# Binding the dynein light chain groove: a strand edge between lysines and grease

The target is a dynein light chain from *Blastocystis*, a member of a small protein family whose partners commonly bind by adding a strand to its sheet. The site poses a mixed chemical problem. A strand from Val41 to Lys48 offers its backbone for pairing, while Phe61, Leu72, Phe74 and Ile76 form a greasy surface. Around these lie charges of both signs: Lys24, Lys28, Lys31 and Arg58, but also Glu23, Asp35 and Glu49. A binder has to cover the grease without setting like charges against each other.

Target sequence: MTETLQNEVLELAKTAMSLYSVEKDIAKHIKCQLDSLKGGVWHVVVGKEFGSYITHDRNCFIHFSIGDYSFLVFRIG

The starting design is an 84-residue minibinder that lays its second strand along the target's strand and its third helix across the greasy surface.

Starting sequence: SEKEVVVEVDIDIDADKDDDEAIEAAVDELVEAMKAAGAADELGDEDTEKEAREAFREFLESFVKNGTKDRLPLYLVTDEKEKQ

Computed backbone of the complex, before any changes:
């Protein structure tokens, strides 16, 4: 996963959190936008967890936290 | 006509287990949820599943390190496979 793609995913997540308050709707927005913008089939796992944490990912798995939520965003294949 | 599916994955973090055991069980639950939602073909490759499990482990470790115990409700958003 390139640094540019990681930043795009993070910005999509921030935008989704500004638009939706329920984490499943946030995650759905992220997935739908990535499917449209980057192609392939993207998957998003979200859970509620306190803390901000941004990590580099290898390949197409990105793990990060914004506010009370932790996300794992990825594409397989 | 794409179909997004939201799967609730309610992981049980057993406070009596050692952290590594609890994390491994949680990884197994998340992998099974992905396979049930329609990603079984994608995860069927040994190297692909190994990579996914490593990423899931790192993700789930975050919750355990922050003191999550008992229940960890997650949402998995993926495609329902069109299948026929």
């Amino acid at each position: 996963m390139t640094e540019t793609l990681q930043n795009e995913v993070l910005e999509l997540a921030k935008t989704a959190m500004s638009l939706y308050s329920v984490e499943k709707d946030i995650a759905k927005h992220i997935k739908c936008q990535l499917d449209s913008l980057k192609g392939g089939v993207w998957h998003v796992v979200v859970g509620k967890e306190f803390g901000s944490y941004i990590t580099h990912d290898r390949n197409c798995f990105i793990h990060f936290s914004i506010g009370d939520y932790s996300f794992l965003v990825f594409r397989i294949g | 006509s794409e179909k997004e599916v939201v799967v609730e994955v309610d992981i049980d973090i057993d406070a009596d287990k050692d952290d590594d055991e609890a994390i491994e069980a949680a990884v197994d639950e998340l992998v099974e949820a992905m396979k049930a939602a329609g990603a079984a073909d994608e995860l069927g490759d040994e190297d692909t599943e190994k990579e996914a499990r490593e990423a899931f482990r790192e993700f789930l470790e975050s919750f355990v390190k922050n003191g999550t115990k008992d229940r960890l409700p997650l949402y998995l958003v993926t495609d329902e496979k069109e299948k026929q």

Both the structures and the effects described here are computed from a structural model; they are plausible, but no experiment has checked them. Each trial alters the parent sequence, meaning the best design so far.

## The paired strand and its lysine neighbors

Trial 1 combines leucine 74 to methionine with leucine 76 to serine, both on the binder's strand 2. In the parent sequence, Leu74 packs against the target's Val45, and Leu76 lightly grazes Val44 and Val45. The pair is predicted to be strongly deleterious, and the parent sequence stands. The model no longer places the binder reliably, so no new contacts can be read. A likely factor is that serine offers far less hydrophobic surface to the valines than leucine does.

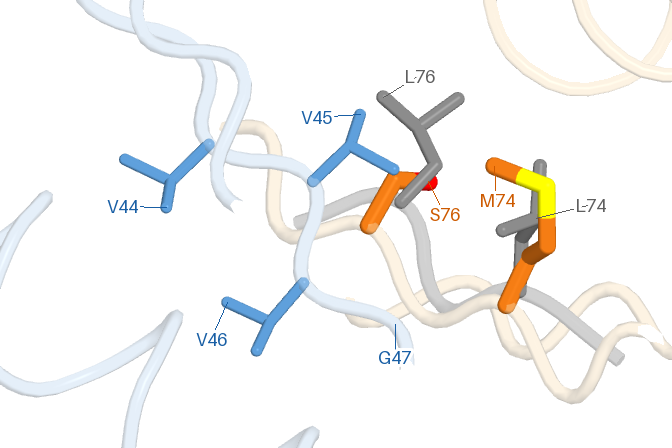
Close-up of leucine 74 to methionine and leucine 76 to serine, with old side chains in gray, new ones in orange and the target's Val44, Val45, Val46 and Gly47 in blue. Throughout, dashed lines are the polar contacts of just the one model drawn; only those that persist from model to model count as bonds in the text.

Trial 2 makes four substitutions: glutamate 4 to threonine on strand 1, valine 27 to alanine on helix 1, alanine 39 to tyrosine on helix 2, and aspartate 79 to threonine on strand 2. Glu4 packs on the target's Lys31 and Cys32. Asp79 forms a salt bridge with Lys31 and touches Val41, but also sits close to the target's Asp35. Val27 and Ala39 have no steady target contact. Together the changes are predicted to be beneficial, and all four carry forward. Thr4 now rests on Lys28 and Lys31, Tyr39 reaches His43 and Ile76, and Thr79 hydrogen-bonds to Lys31; Ala27 still touches nothing. Relief of the repulsion between Asp79 and Asp35 may contribute, though the trial cannot divide the credit.

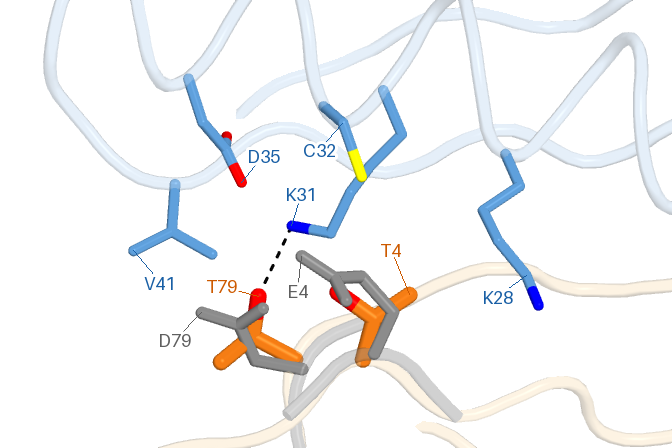
Close-up of aspartate 79 to threonine and glutamate 4 to threonine, with the target's Lys28, Lys31, Cys32, Asp35 and Val41.

Trial 3 joins leucine 30 to tryptophan, serine 62 to lysine, tyrosine 75 to valine and threonine 79 to isoleucine. Leu30 packs on the target's Val45, Ser62 hydrogen-bonds to Glu49, and Thr79 to Lys31. Tyr75 covers Glu23, Lys24 and Val46 while its backbone pairs with that of Val46. The set is predicted to be strongly deleterious and is dropped. Again the binder has no dependable placement. Valine lacks the aromatic ring that Tyr75 lays over this patch, which may be part of the loss.

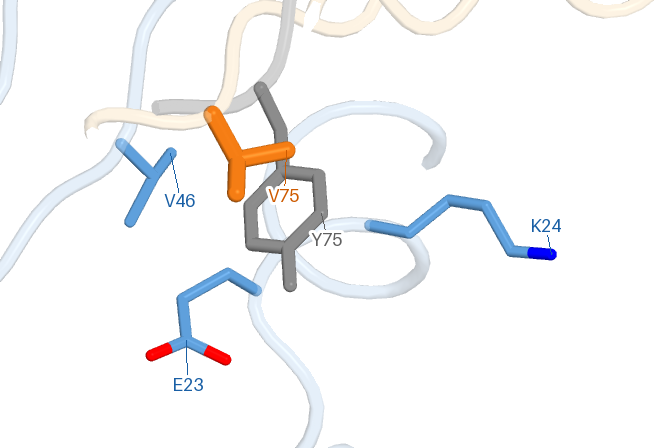
Close-up of tyrosine 75 to valine, with the target's Glu23, Lys24 and Val46.

Trial 4 tests methionine 34 to histidine, leucine 43 to glutamine, serine 62 to alanine and valine 77 to isoleucine. Met34, on helix 1, packs on the target's His43, Phe74 and Ile76; Leu43, on helix 2, also meets Ile76. Ser62 hydrogen-bonds to Glu49. Val77 sits against Ala27, Lys28 and Lys31, its backbone paired with that of Val44. This combination is predicted to be deleterious, so the parent sequence stays. His34 keeps only Ile76, Gln43 loses its contact, and Ala62 just brushes Glu49 and His63. Ile77 holds every contact valine had. The more polar side chains at 34 and 43 probably suit the greasy surface less well.

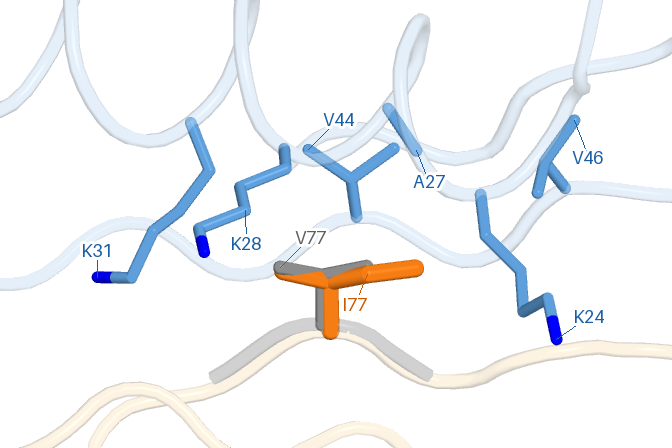
Close-up of valine 77 to isoleucine, with the target's Lys24, Ala27, Lys28, Lys31, Val44 and Val46.

Trial 5 brings leucine 43 to phenylalanine, phenylalanine 63 to tryptophan, leucine 74 to phenylalanine and tyrosine 75 to methionine. Leu43 touches the target's Ile76, Leu74 touches Val45, and Phe63 spans Gly47, Lys48, Glu49 and Ser70. Tyr75 has the contacts described in trial 3. The outcome is predicted to be strongly deleterious, and nothing carries over. Yet much of the interface persists: Phe43 still meets Ile76, Phe74 adds Gly47, and Met75 keeps its backbone pairing, Glu23 and Lys24. Trp63 hydrogen-bonds to the backbone of Lys48 but gives up Gly47 and Ser70. These contacts do not account for so large a drop.

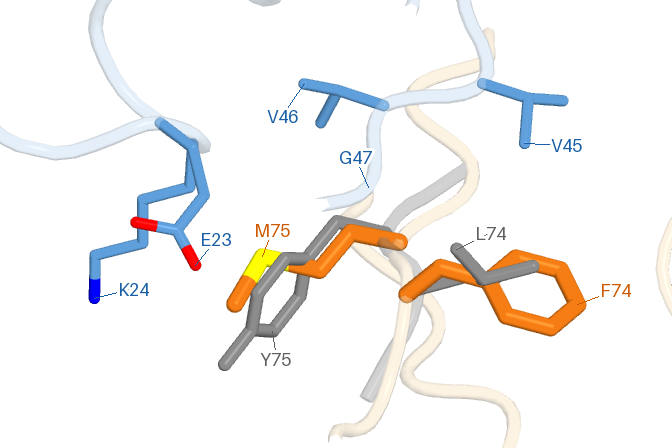
Close-up of tyrosine 75 to methionine and leucine 74 to phenylalanine, with the target's Glu23, Lys24, Val45, Val46 and Gly47.

## Helix 3 over the greasy surface

Trial 6 pairs alanine 52 to arginine with phenylalanine 56 to tyrosine, both on helix 3. Ala52 packs on the target's Phe61, and Phe56 on Leu72 and Phe74. The pair is predicted to be deleterious and is not kept. Arg52 retains Phe61 and adds Ile76, while Tyr56 holds both of its old partners. Elsewhere, Glu54 loses its salt bridge with the target's Arg58, and Met34 its contact with Ile76. Tyrosine's polar hydroxyl may also fit poorly beside leucine and phenylalanine.

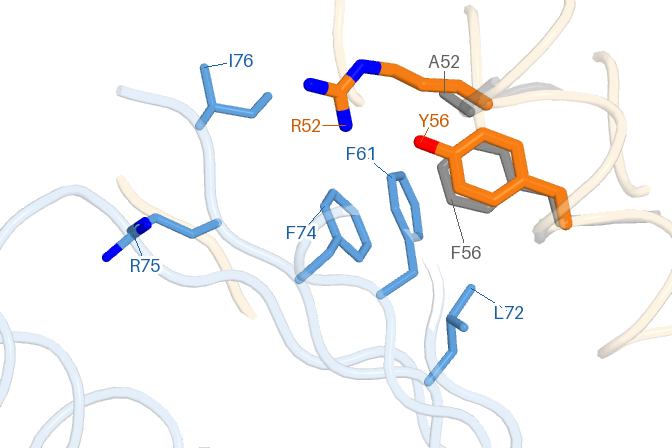
Close-up of phenylalanine 56 to tyrosine and alanine 52 to arginine, with the target's Phe61, Leu72, Phe74, Arg75 and Ile76.

Trial 7 spans helix 3 and strand 2: alanine 52 to leucine, serine 62 to threonine, leucine 74 to aspartate and threonine 79 to aspartate. The old residues touch, in turn, the target's Phe61, Glu49 through a hydrogen bond, Val45, and Lys31 through another hydrogen bond. The group is predicted to be strongly deleterious and goes no further. Leu52 gains Phe74, but Thr62 no longer hydrogen-bonds to Glu49. Asp74 pairs by backbone with Val46 yet lies close to Glu23; Asp79 regains the salt bridge with Lys31 and, with it, the proximity to Asp35. Two new acids near target acids are a likely cost.

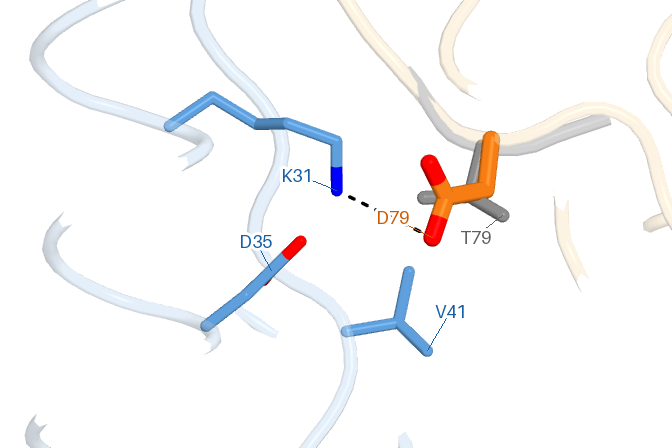
Close-up of threonine 79 to aspartate, with the target's Lys31, Asp35 and Val41.

Trial 8 substitutes glutamate 51 to threonine, phenylalanine 56 to glutamate, leucine 72 to alanine and leucine 76 to alanine. Glu51 skims the target's Arg58, Asn59 and Phe61, and the binder's Leu72 skims Lys48. Phe56 packs on the target's Leu72 and Phe74, Leu76 on Val45. The result is predicted to be strongly deleterious, leaving the parent sequence in place. No trustworthy pose remains to inspect. A charged glutamate is a poor match for the greasy residues under Phe56, which may explain some of the damage.

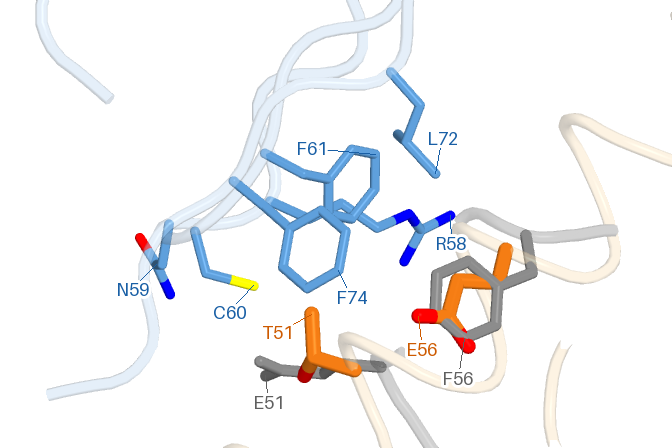
Close-up of glutamate 51 to threonine and phenylalanine 56 to glutamate, with the target's Arg58, Asn59, Cys60, Phe61, Leu72 and Phe74.

Trial 9 changes glutamate 54 to tyrosine, phenylalanine 59 to methionine, phenylalanine 63 to isoleucine and tyrosine 75 to aspartate. Glu54 holds a salt bridge with the target's Arg58. Phe59 is buried among Val45, His63, Ser70, Phe71 and Leu72, and Phe63 lies over Gly47, Lys48, Glu49 and Ser70. Tyr75 covers Glu23, Lys24 and Val46. Strongly deleterious is the prediction here, and the set is discarded. The model gives no settled interface. Aspartate 75 would bring negative charge toward Glu23, one plausible problem among several.

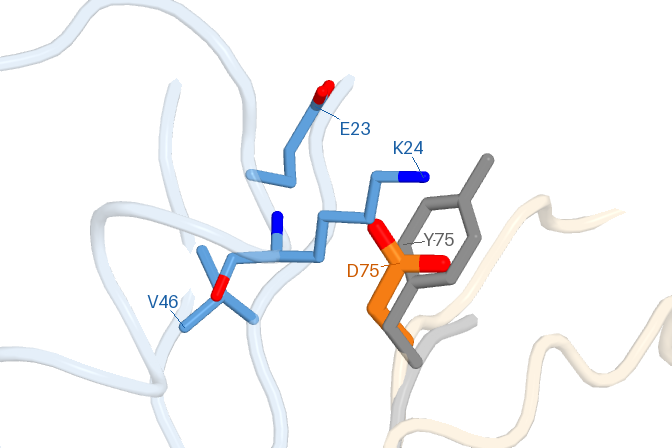
Close-up of tyrosine 75 to aspartate, with the target's Glu23, Lys24 and Val46.

## The lysine patch and the helix 2 rim

Trial 10 includes tyrosine 39 to phenylalanine, glutamate 54 to isoleucine, asparagine 66 to glutamine and valine 77 to lysine. Tyr39 packs on the target's His43 and Ile76, Glu54 pairs with Arg58, and Asn66 glances off Glu49, Phe50 and Gly51. Val77 nestles against Ala27, Lys28 and Lys31. Together these are predicted to be strongly deleterious, and the parent sequence is unchanged. The new contacts cannot be read with confidence. Lysine 77 would put positive charge beside two target lysines, a likely source of repulsion.

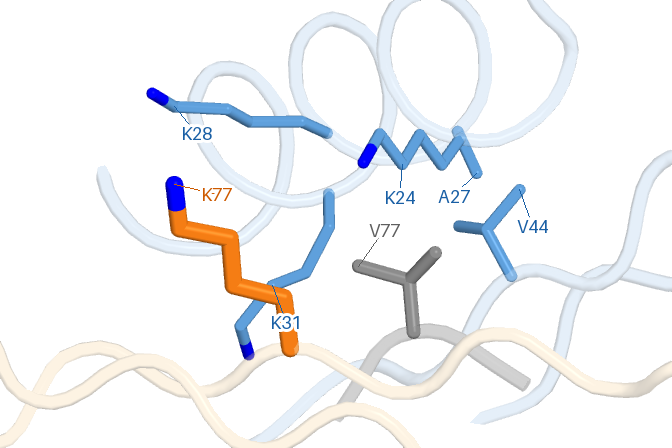
Close-up of valine 77 to lysine, with the target's Lys24, Ala27, Lys28, Lys31 and Val44.

Trial 11 undoes two earlier changes: threonine 4 to glutamate and tyrosine 39 to alanine. Thr4 rests on the target's Lys28 and Lys31, Tyr39 on His43 and Ile76. Reverting both is predicted to be deleterious, so threonine and tyrosine remain. Glu4 returns to Lys31 and Cys32, whereas Ala39 reaches nothing. The lost contact surface at 39 is the simplest explanation, though the two positions are not separated.

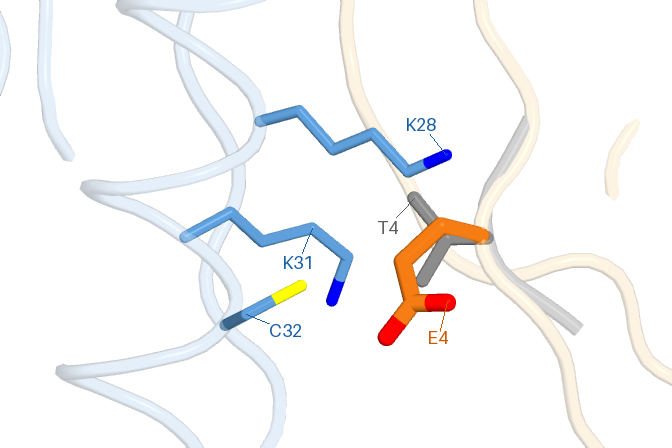
Close-up of threonine 4 to glutamate, with the target's Lys28, Lys31 and Cys32.

Trial 12 couples tyrosine 39 to histidine with phenylalanine 59 to isoleucine. Tyr39 contacts the target's His43 and Ile76; Phe59 contacts Val45, His63, Ser70, Phe71 and Leu72. The exchange is predicted to be neutral, and the parent sequence is retained. His39 keeps His43 alone, and Ile59 loses only Val45. Isoleucine is still hydrophobic, which probably helps it stand in for the ring.

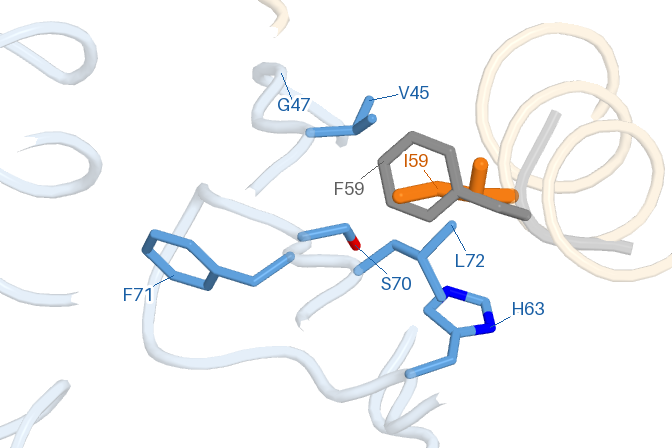
Close-up of phenylalanine 59 to isoleucine, with the target's Val45, Gly47, His63, Ser70, Phe71 and Leu72.

Trial 13 introduces glutamate 42 to arginine, glutamate 51 to leucine, alanine 52 to tryptophan and glutamate 58 to methionine. Glu42 grazes the target's Ile76 and Gly77, Glu51 grazes Arg58, Asn59 and Phe61, and Ala52 packs on Phe61. Glu58 forms a salt bridge with Arg58. The four are predicted to be deleterious and are left out. Arg42 and Trp52 both meet Ile76, Leu51 meets Cys60, and Met58 shifts to His56. Methionine has no charge to pair with Arg58, a probable part of the penalty.

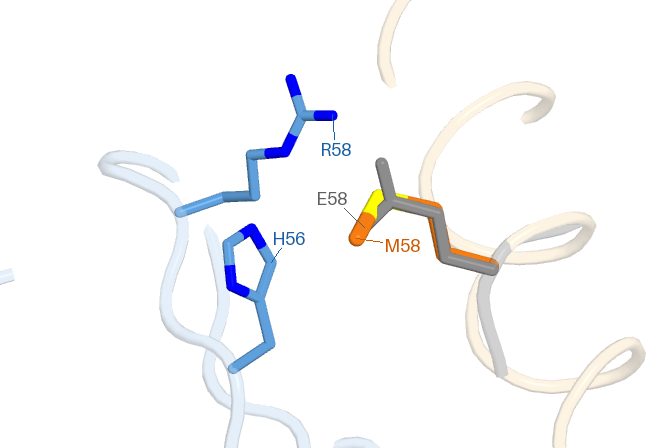
Close-up of glutamate 58 to methionine, with the target's His56 and Arg58.

Trial 14 comprises tyrosine 39 to glutamine, threonine 48 to isoleucine, glutamate 58 to aspartate and aspartate 70 to glycine. Tyr39 touches the target's His43 and Ile76, Thr48 barely meets Ile76, Glu58 pairs with Arg58, and Asp70 is clear of the target. Overall the set is predicted to be neutral and is not adopted. Gln39 keeps His43, Ile48 packs on Ile76, and Gly70 touches nothing. Asp58 preserves the salt bridge, presumably because it carries the same charge.

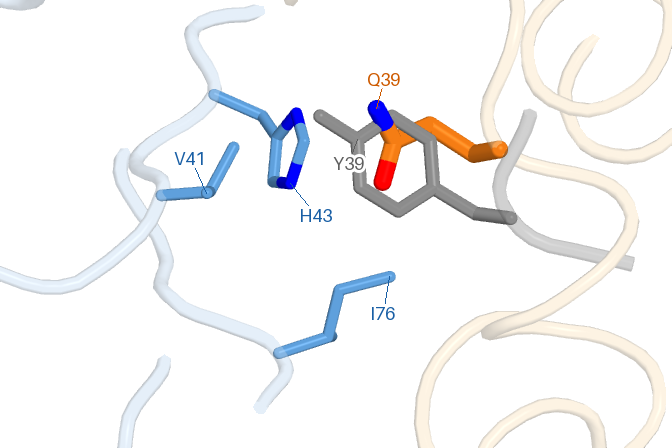
Close-up of tyrosine 39 to glutamine, with the target's Val41, His43 and Ile76.

## The interface margin and the methionine 34 contact

Trial 15 combines aspartate 41 to lysine on helix 2 with leucine 72 to isoleucine on strand 2. Asp41 has no steady target contact, and the binder's Leu72 only skims the target's Lys48. The pair is predicted to be beneficial, and both substitutions enter the parent sequence. Neither new side chain makes a steady contact, so the interface does not explain the gain.

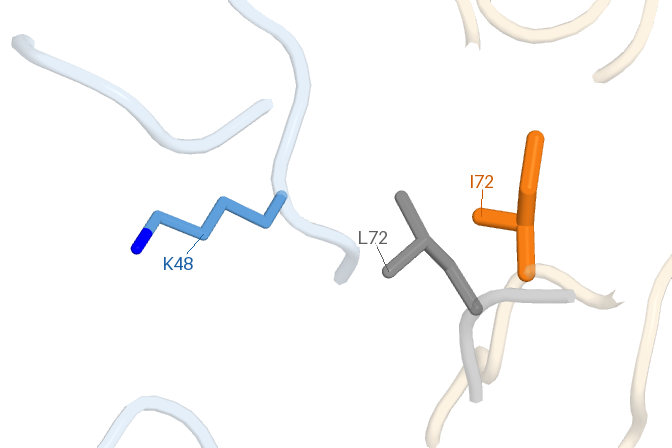
Close-up of leucine 72 to isoleucine, with the target's Lys48.

Trial 16 replaces methionine 34 with lysine and leucine 76 with glutamine. Met34 packs on the target's His43, Phe74 and Ile76, and Leu76 on Val45. The double change is predicted to be strongly deleterious and is rejected. No reliable pose survives. Placing a charge and a polar group against hydrophobic residues is the likely difficulty.

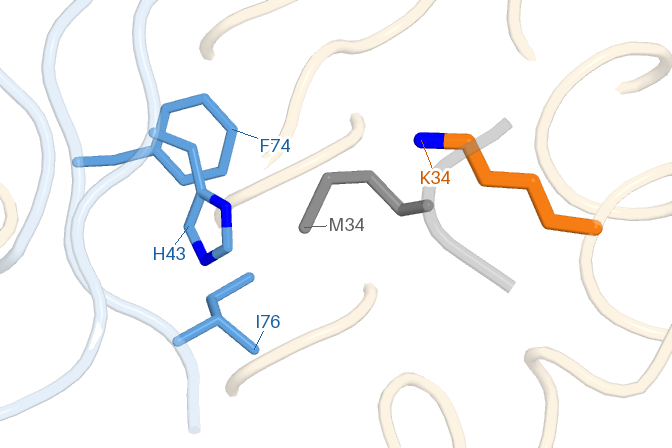
Close-up of methionine 34 to lysine, with the variant laid onto the earlier design's pose and the target's His43, Phe74 and Ile76 shown.

## The complete interface

The best design overall is the parent sequence as trial 15 leaves it. It differs from the start by Thr4, Ala27, Tyr39, Lys41, Ile72 and Thr79, and its interface is modelled with confidence.

Final sequence: SEKTVVVEVDIDIDADKDDDEAIEAAADELVEAMKAAGYAKELGDEDTEKEAREAFREFLESFVKNGTKDRIPLYLVTTEKEKQ

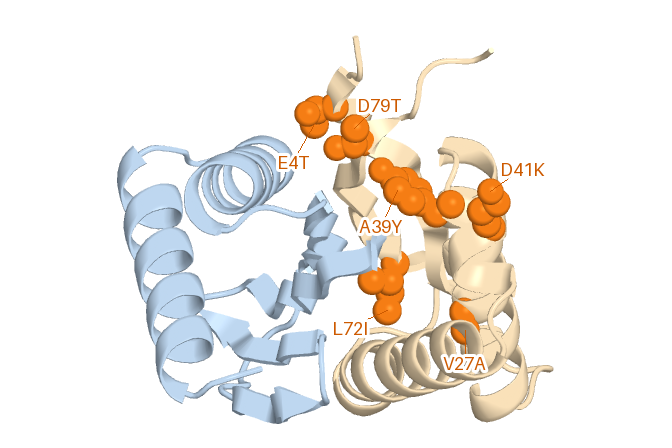
The whole final complex, with the target in pale blue, the binder in pale orange and the side chains that differ from the start as orange spheres.

## What this target wants from a binder

The predictions favor a strand whose backbone pairs with the target's Val44 and Val46, through binder positions 77 and 75. On that strand they favor tyrosine at 75, leucine at 74 and 76, and a compact hydrophobic residue at 77. Threonine at 79 looks preferable to aspartate or isoleucine. Every replacement tried at 74, 75 and 76 sits in a strongly deleterious group, but always with company, so the individual costs remain uncertain.

On helix 3, phenylalanines 56, 59 and 63 cover the greasy surface. Position 59 seems the most forgiving, since isoleucine appears in a neutral pair. Alanine 52 and serine 62 are best left alone on present evidence, and an acid at 58 suits the target's Arg58, with aspartate apparently tolerated. Methionine 34 and leucine 43 supply hydrophobic contact from the other helices. Position 39 benefits from some reach, but tyrosine is not clearly essential: histidine and glutamine both occur in neutral groups.

What to avoid follows from the surroundings: extra acids near the target's Glu23 and Asp35, a lysine facing Lys28 and Lys31, and charged or strongly polar side chains against Phe74 and Ile76.